# Reading an antibody interface on a clam fatty acid-binding protein

This site poses a problem of mixed chemistry. A short helix interleaves greasy side chains with lysines, and nearby loops add prolines, phenylalanines and more charges. A binder has to cover the nonpolar surface without stranding polar groups away from water. The target is an adipocyte-like fatty acid-binding protein from the Veneridae, and the binder is an antibody Fv.

Target sequence: MEGFDESIGGKWKLLRNENFDEYLSLMGIGFLKRKIACAFTTVMELTKLDDKRVRIVSDGPKHSDSVVILGDEVEEVDPFDNKIKVKVNWNPETRVLRTESYPIDDSKAKKAFVERKIDQETKELIMEVTLPDEKGGFVCRRIFKKVE

Starting design: VH: QVQLVQSGGEVKKPGASVKVSCKASGYTFTNFLTSWVRQAPGQGLEWMGWIFPDDGPTNYEQKFQGRVTMTTDTSTGTAYMELRSLTSDDTAVYYCARDDGNDDMKWRIFVFDVWGQGTTVTVSS VL: DIQLTQSPDSLAVSLGERATINCKSSQSLHDSFFDIDFLAWYQQKPGQPPKLLIYWAYNRASGVPDRFSGSGSGTDFTLTISSLQAEDVAVYYCQQDSFSKPTFGGGTKVDIK

This is the structural model for those sequences.
Amino acid sequence: MEGFDESIGGKWKLLRNENFDEYLSLMGIGFLKRKIACAFTTVMELTKLDDKRVRIVSDGPKHSDSVVILGDEVEEVDPFDNKIKVKVNWNPETRVLRTESYPIDDSKAKKAFVERKIDQETKELIMEVTLPDEKGGFVCRRIFKKVE
Amino acid sequence: QVQLVQSGGEVKKPGASVKVSCKASGYTFTNFLTSWVRQAPGQGLEWMGWIFPDDGPTNYEQKFQGRVTMTTDTSTGTAYMELRSLTSDDTAVYYCARDDGNDDMKWRIFVFDVWGQGTTVTVSS
Amino acid sequence: DIQLTQSPDSLAVSLGERATINCKSSQSLHDSFFDIDFLAWYQQKPGQPPKLLIYWAYNRASGVPDRFSGSGSGTDFTLTISSLQAEDVAVYYCQQDSFSKPTFGGGTKVDIK
């Protein structure tokens, strides 16, 4: 996982969202829950454990703490209680952590791609969510600053 | 200090309308819903509806649909509630309350944490 | 609509003794998205607006004495005043909001025995 600690590794605090309200609306979340979720401060910590494992800690409305094995395809339940199949990869050339998720069974989940990368100008962590089958390729971004 | 200050009490005849004002201070008005709650003499609390500024969505209790209009003026931080076609059953103290919102990225949800002093509306012939 | 039923309707308690007020909801007040039970308690003294005491079932609002505590989950909730003081004579209301329509309990009047 070359380049991980130099780029997205560490502790990050949410600065702002782009299209996150509409993202939640597409997920079937009502107005008040969307307003609340959009206003919650989120702290995310990304830790390289070894060449195959990443620990992702997120403190927002809920606390989550997970260890992801890169390249492994796993079955999960997303934050909206939908069954999904997920695979996470690190690209050391682009320095992007990419999550691909697909609905499984008769789940109502949407195909989604999440990329975590550094904006080279601002040094902010960009978490970009793409829903390729929605509105001709819907994109939502959550932007974080490094916590010292 | 955070507070809500309401307009003065009113006496109305049946069939009239009343418009109560609620001026907010000490917080970012546009970050919070404002709810209206009334209390008839000797009775409990009855939620009437909420409004989100600035001309955002409203949600009115079914009982008041068609008779109530809630508005805001964000330049003054003021919420308004107008109740039309009054009857004696509308005699009550009317409160505004700060509802769901956030302050400095901290949400307060499903609480009415700040209340106005109340406005007595008396409907009599 | 979610109905809240408070019991008892009225309560007389000696100074310094424990007062217990119950609130029962017709539906669970637990929200799985936030993992919170959305039940609040208010105190109302004569001629005054309600005052928030407890939010999210057990959290005391700022400035509320620690003799006030909330407990319960799902459909059954309790407000406890561990040692009743003279200034605690009031009507107490529970309140819920299911992300659309808040409703209140009928109130519990607390008096000194």

Every structure and binding effect described here is a computed prediction, not a measurement. Numbering runs sequentially along each chain. Binder residues carry VH or VL, and all others belong to the target. Each mutant is built on, and compared with, the best design so far, called the reference.

## CDR-H3 and its neighbouring loops

VH Trp50→Asp + VH Pro57→Leu + VH Met105→Trp + VH Trp107→Ala is predicted to weaken binding. Neither this mutant nor the starting design settles into a reliable pose, so contacts cannot explain the loss.

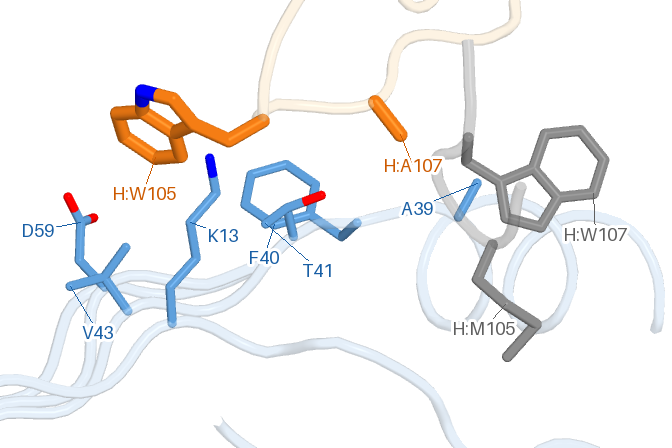
VH Met105→Trp and VH Trp107→Ala near target Ala39, Phe40 and Thr41, with the old binder overlaid on the new pose (old side chains gray, new orange, target blue). Only one of the repeated predictions is pictured each time, with dashes for its possible hydrogen bonds; a bond that most other predictions lack is treated as absent in the text.

VH Asn102→Ser + VH Ile109→Phe + VL Phe33→Met + VL Phe99→Pro points to a loss of predicted affinity. The binder's placement stays uncertain, and no single edit can be blamed.

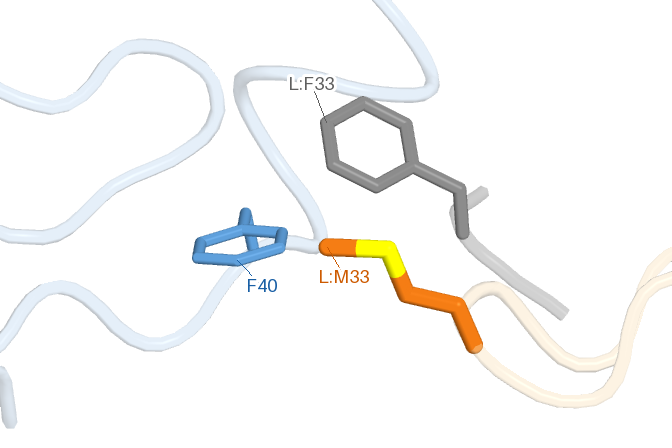
VL Phe33→Met near target Phe40, with the old binder overlaid on the new pose.

For VH Asn102→Gly + VL Ser32→Thr + VL Phe99→Ile, the computed verdict is an impaired binder. Again there is no trustworthy interface to read, and the starting design remains the reference.

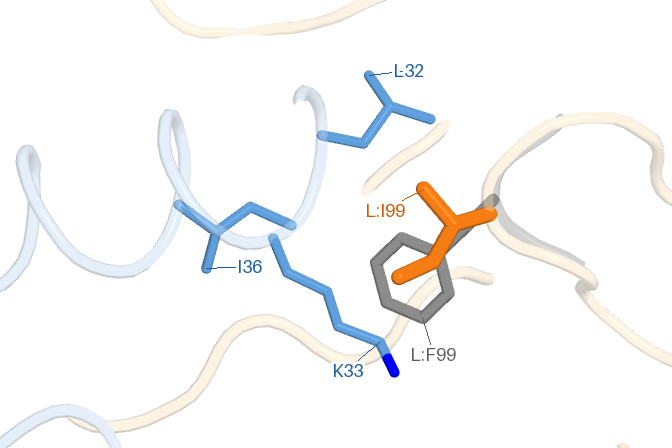
VL Phe99→Ile with target Leu32, Lys33 and Ile36.

VH Asp100→Ala + VH Met105→Arg strengthens modelled binding and becomes the reference. A defined pose now appears, in which VH Ala100 grazes Ile36 and VH Arg105 has no stable partner. Burying a carboxylate beside a greasy helix is costly, so removing the aspartate may help, though the two edits are not tested apart.

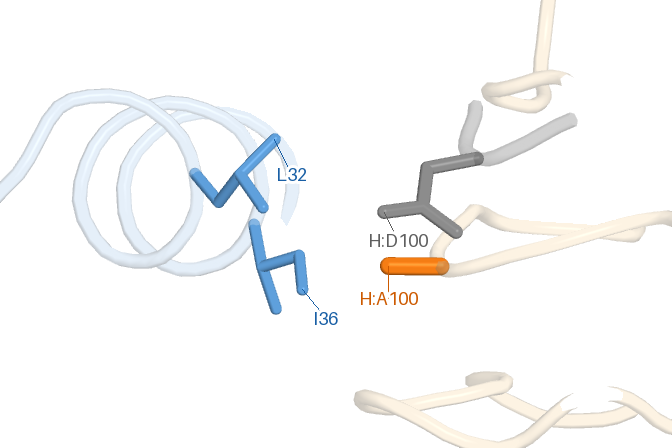
VH Asp100→Ala with target Leu32 and Ile36.

VH Asn31→Leu + VH Asp104→Pro + VH Trp107→Ser has little expected effect on affinity, so the reference stays. VH Trp107 lies against Ile36, Ala39 and Phe40, and serine gives all of this up. VH Pro104 only brushes Ala39, while VH 31 stays out of contact. A large contact can apparently be dispensable.

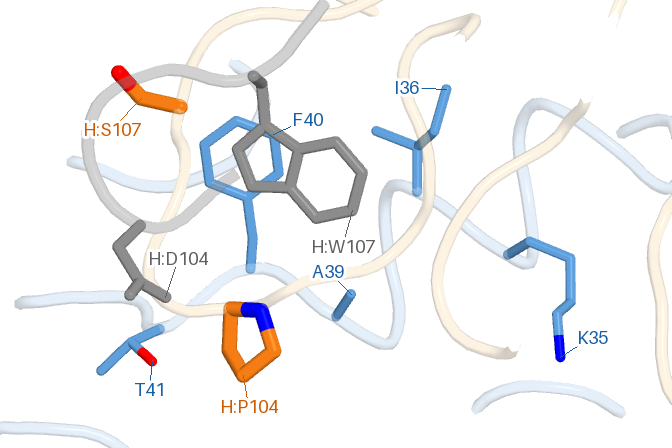
VH Trp107→Ser and VH Asp104→Pro with target Ile36, Ala39 and Phe40.

## The light chain, between helix and loops

VH Trp107→Leu + VH Ile109→Phe + VL Phe33→Lys + VL Ser98→Gly is judged a severely impaired binder in the model, with no dependable pose. In the reference, VL Phe33 sits among Leu24, Ile29, Ala37 and Phe80, a poor setting for lysine's charge. VH Ile109 rests on Ile36, where a rigid ring may fit badly. Either change could contribute.

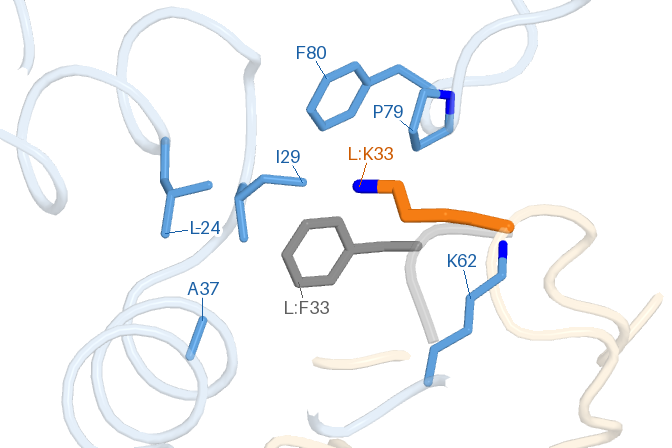
VL Phe33→Lys, overlaid on the earlier pose, with target Leu24, Ile29, Ala37 and Phe80.

VH Phe52→Tyr + VL Asp31→Asn + VL Phe33→Met sharply weakens predicted binding, and the pose dissolves. Neutral asparagine cannot keep the salt bridge that VL Asp31 makes with Lys33. The mutant also adds a hydroxyl to the VH ring that meets Phe31 and Lys35, and puts a flexible chain in the greasy patch, so the blame is unresolved.

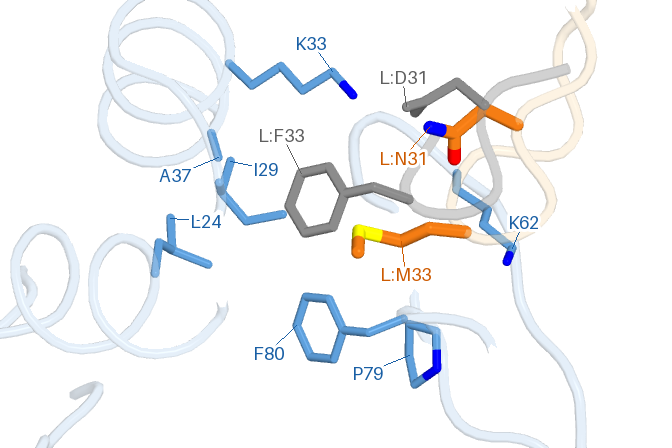
VL Phe33→Met and VL Asp31→Asn, overlaid on the earlier pose, with target Ile29, Lys33 and Phe80.

VH Pro57→Ser + VL Ser32→Tyr + VL Asp35→Ser signals a drop in computed affinity. VH 57 still touches Phe31, VL Ser35 adds a hydrogen bond to Lys62, and VL Phe99 reaches Leu32. However, VL 32 trades its hydrogen bond to the Pro79 backbone for packing against Asp81, and a negative charge beside Lys62 disappears. Those losses may outweigh the gains.

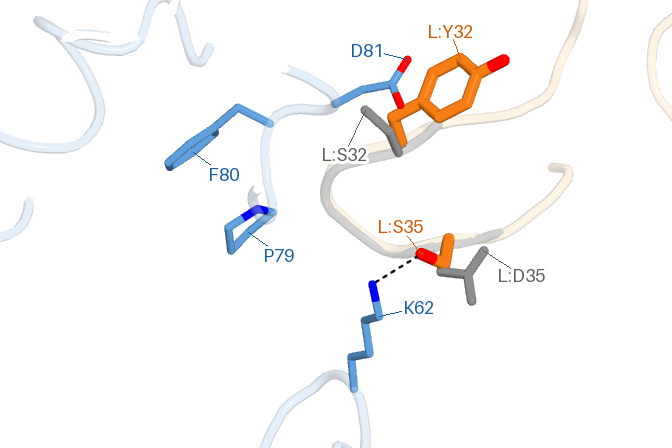
VL Ser32→Tyr and VL Asp35→Ser with target Lys62, Pro79 and Asp81.

With VL Phe33→Leu + VL Asp37→Gln + VL Ser98→Leu + VL Ser100→Glu, the prediction is an improved binder, and all these edits carry forward. VL Leu33 keeps only Ile29 from the old greasy patch but forms a backbone-to-backbone hydrogen bond with Pro79. The backbone of VL Leu98 bonds to Lys33, VL Phe38 comes to rest on that lysine, and VL Gln37 stays clear.

Where VL Ser100 had no lasting contact, glutamate lies along Gly30 to Leu32 and hydrogen-bonds to the backbone of Phe31, Leu32 and Lys33. The first turn of a helix has unpaired NH groups, which suit a carboxylate. Such capping is a plausible source of the gain, although no mutant isolates it.

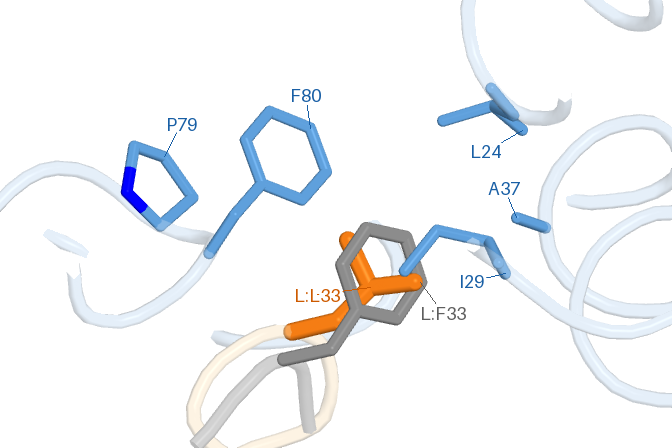
VL Phe33→Leu with target Leu24, Ile29, Ala37, Pro79 and Phe80.

VH Trp107→Glu + VH Ile109→Val + VL Ser32→Arg + VL Leu33→His is expected to weaken binding greatly, and no clear pose survives. The edits shorten one partner of Ile36, charge another, and replace the leucine on Ile29 with a polar ring. Arginine also brings positive charge to VL 32, whose backbone bonds to Lys62 in the reference. Any of these could hurt.

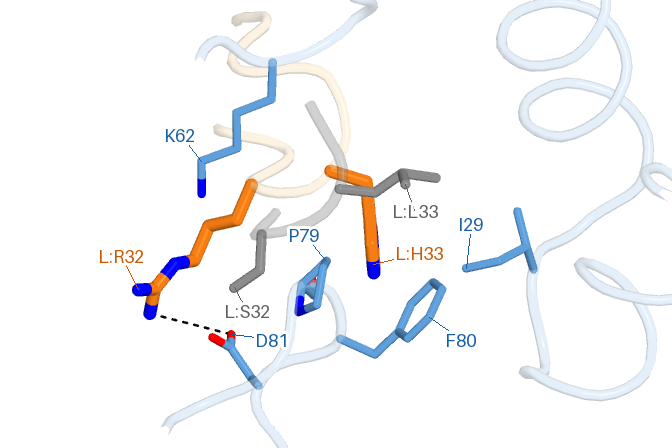
VL Leu33→His and VL Ser32→Arg with target Ile29, Lys62 and Pro79.

VH Ile109→Phe + VL Ser32→Gln + VL Leu33→Trp points to a large fall in modelled affinity. VL Trp33 keeps the Pro79 bond and reaches Leu24, Ala37 and Phe80 instead of Ile29. Meanwhile VH Phe109 loses Ile36, and VL Gln32 exchanges the Lys62 bond for packing on Asp81. Covering more of one patch seems not to repay these losses.

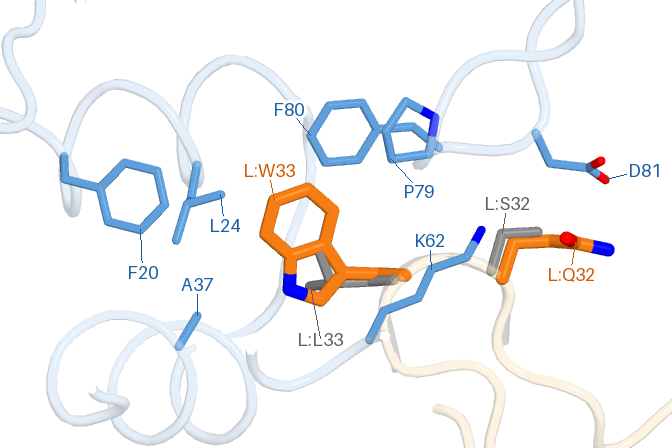
VL Leu33→Trp and VL Ser32→Gln with target Leu24, Ala37, Phe80 and Asp81.

## The helix face and its rim

For VH Leu33→Val + VH Asp55→Glu + VH Asp104→Pro, the computed verdict is a much improved binder, which becomes the reference. The contacts do not explain why: valine meets Leu32 just as leucine does, and the other positions have no steady partner before or after. Valine may fit more snugly, or proline may stiffen CDR-H3, though the same proline appears earlier in a mutant with no net gain.

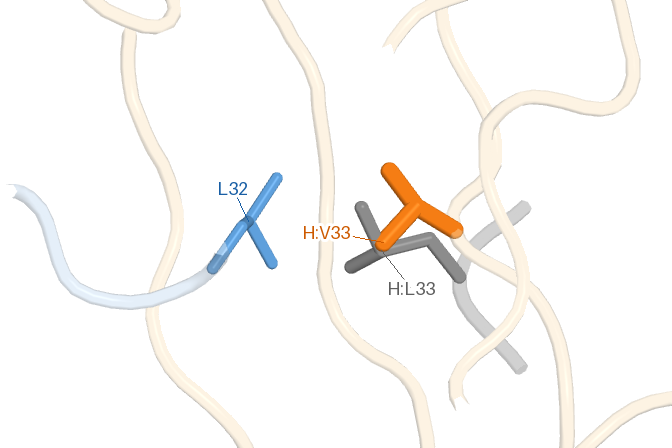
VH Leu33→Val with target Leu32.

VH Asn31→Leu + VL Ser32→Ala + VL Phe38→Leu leaves predicted binding about unchanged, and the reference stands. VL Ser32 now touches Pro79 and hydrogen-bonds to Asp81. Alanine loses that bond but keeps the backbone bond to Lys62 and nestles against Phe80 and Asp81, suggesting that small size matters more than the hydroxyl. VL Leu38 only skims Lys33, VH Pro104 gains Ala39, and VH 31 remains uninvolved.

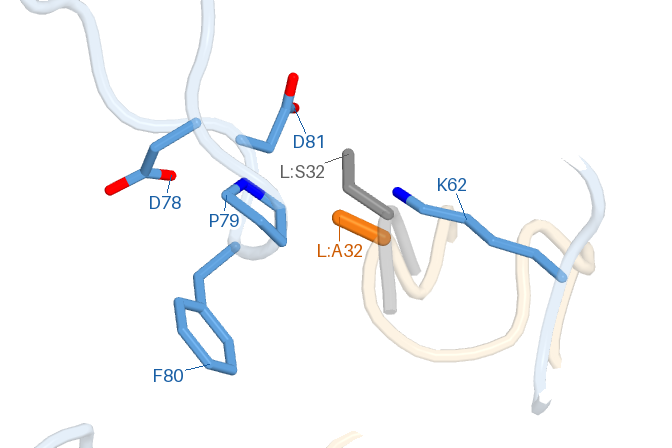
VL Ser32→Ala with target Lys62, Pro79, Phe80 and Asp81.

VH Phe52→Trp + VH Ile109→Leu looks neutral for expected affinity and is not kept. Tryptophan preserves the contacts with Phe31 and Lys35 and adds Leu32, while leucine still covers Ile36. Both edits conserve their side chain's character, which probably explains the tolerance.

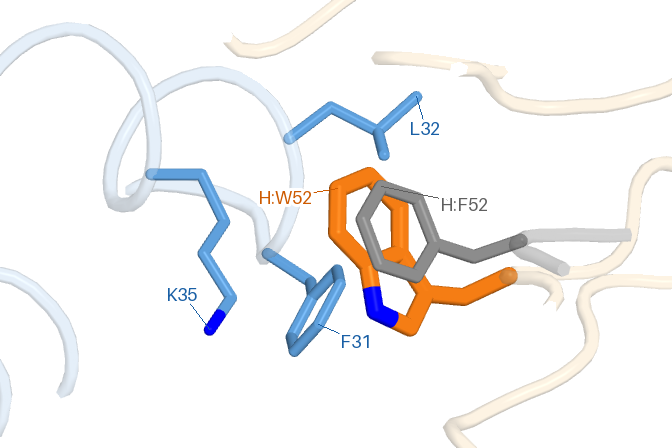
VH Phe52→Trp with target Phe31, Leu32 and Lys35.

VH Phe32→Asn + VH Pro57→Val + VH Trp107→Ser comes out as an equivalent binder in the model, so the reference holds. VH 32 makes no stable contact either way, and valine takes over proline's place on Phe31. VH Ser107 abandons Ile36 and Phe40, but VH Phe110 reaches Ile36, and VH Glu55 touches Phe31 and forms a salt bridge with Lys35. These new contacts may compensate.

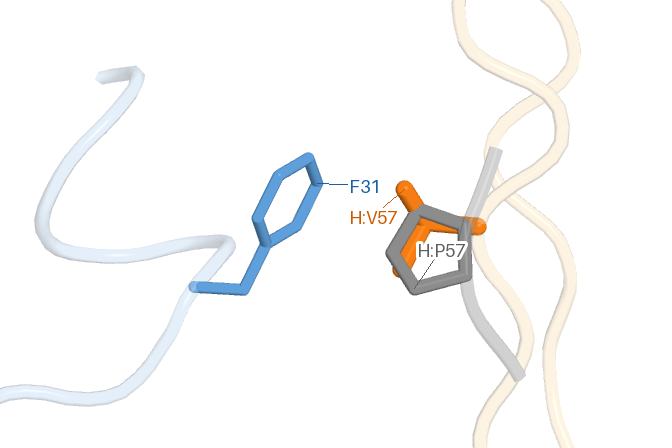
VH Pro57→Val with target Phe31.

VH Ile109→Thr + VL Asp31→Asn + VL Ser32→Tyr + VL Phe34→Trp is predicted to weaken binding drastically, leaving no credible pose. It puts a hydroxyl against Ile36, removes the charge paired with Lys33 and enlarges VL 32. It also expands VL Phe34, which sits among Lys33, Ile36 and Pro61. The individual costs cannot be separated.

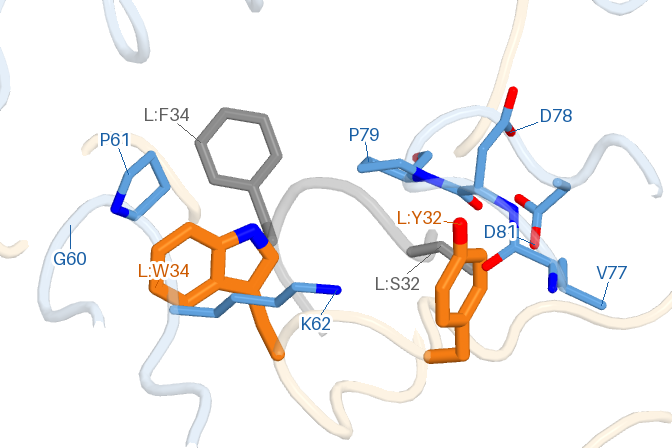
VL Phe34→Trp and VL Ser32→Tyr, overlaid on the earlier pose, with target Pro61, Lys62, Pro79 and Asp81.

## The whole interface

The best design carries VH Leu33→Val + VH Asp55→Glu + VH Asp100→Ala + VH Asp104→Pro + VH Met105→Arg, together with VL Phe33→Leu + VL Asp37→Gln + VL Ser98→Leu + VL Ser100→Glu. It has a confident modelled interface and far better predicted binding than the start.

Best design: VH: QVQLVQSGGEVKKPGASVKVSCKASGYTFTNFVTSWVRQAPGQGLEWMGWIFPDEGPTNYEQKFQGRVTMTTDTSTGTAYMELRSLTSDDTAVYYCARDAGNDPRKWRIFVFDVWGQGTTVTVSS VL: DIQLTQSPDSLAVSLGERATINCKSSQSLHDSLFDIQFLAWYQQKPGQPPKLLIYWAYNRASGVPDRFSGSGSGTDFTLTISSLQAEDVAVYYCQQDLFEKPTFGGGTKVDIK

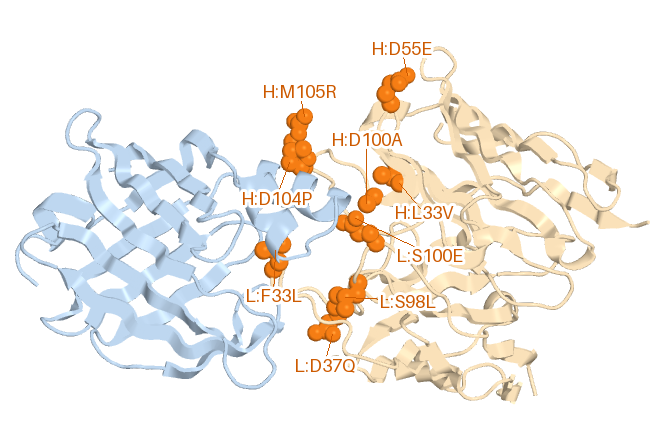
The final complex, with the target pale blue, the binder pale orange and side chains that differ from the start as orange spheres.

The predictions favor a nonpolar cover for the helix. VH Val33, VH Trp50 and VH Phe110 meet Leu32, while VH Phe52 and VH Pro57 meet Phe31. Ile36 suits isoleucine or leucine at VH 109, with alanine nearby at VH 100. VH Trp107 also touches it but can give way to serine.

On the light chain, they favor well-placed acids: VL Glu100 at the start of the helix, VL Asp31 against Lys33 and VL Asp35 beside Lys62. VL Phe34 spans the helix and Pro61. Next to the Pro79 loop, they favor serine or alanine at VL 32 and leucine at VL 33.

The changes to avoid are larger residues at VL 32, charged or polar ones at VL 33, loss of the VL 31 charge, and aromatic, shorter or polar residues at VH 109. Each appears only alongside other edits, so these cautions are inferences from patterns in the predictions.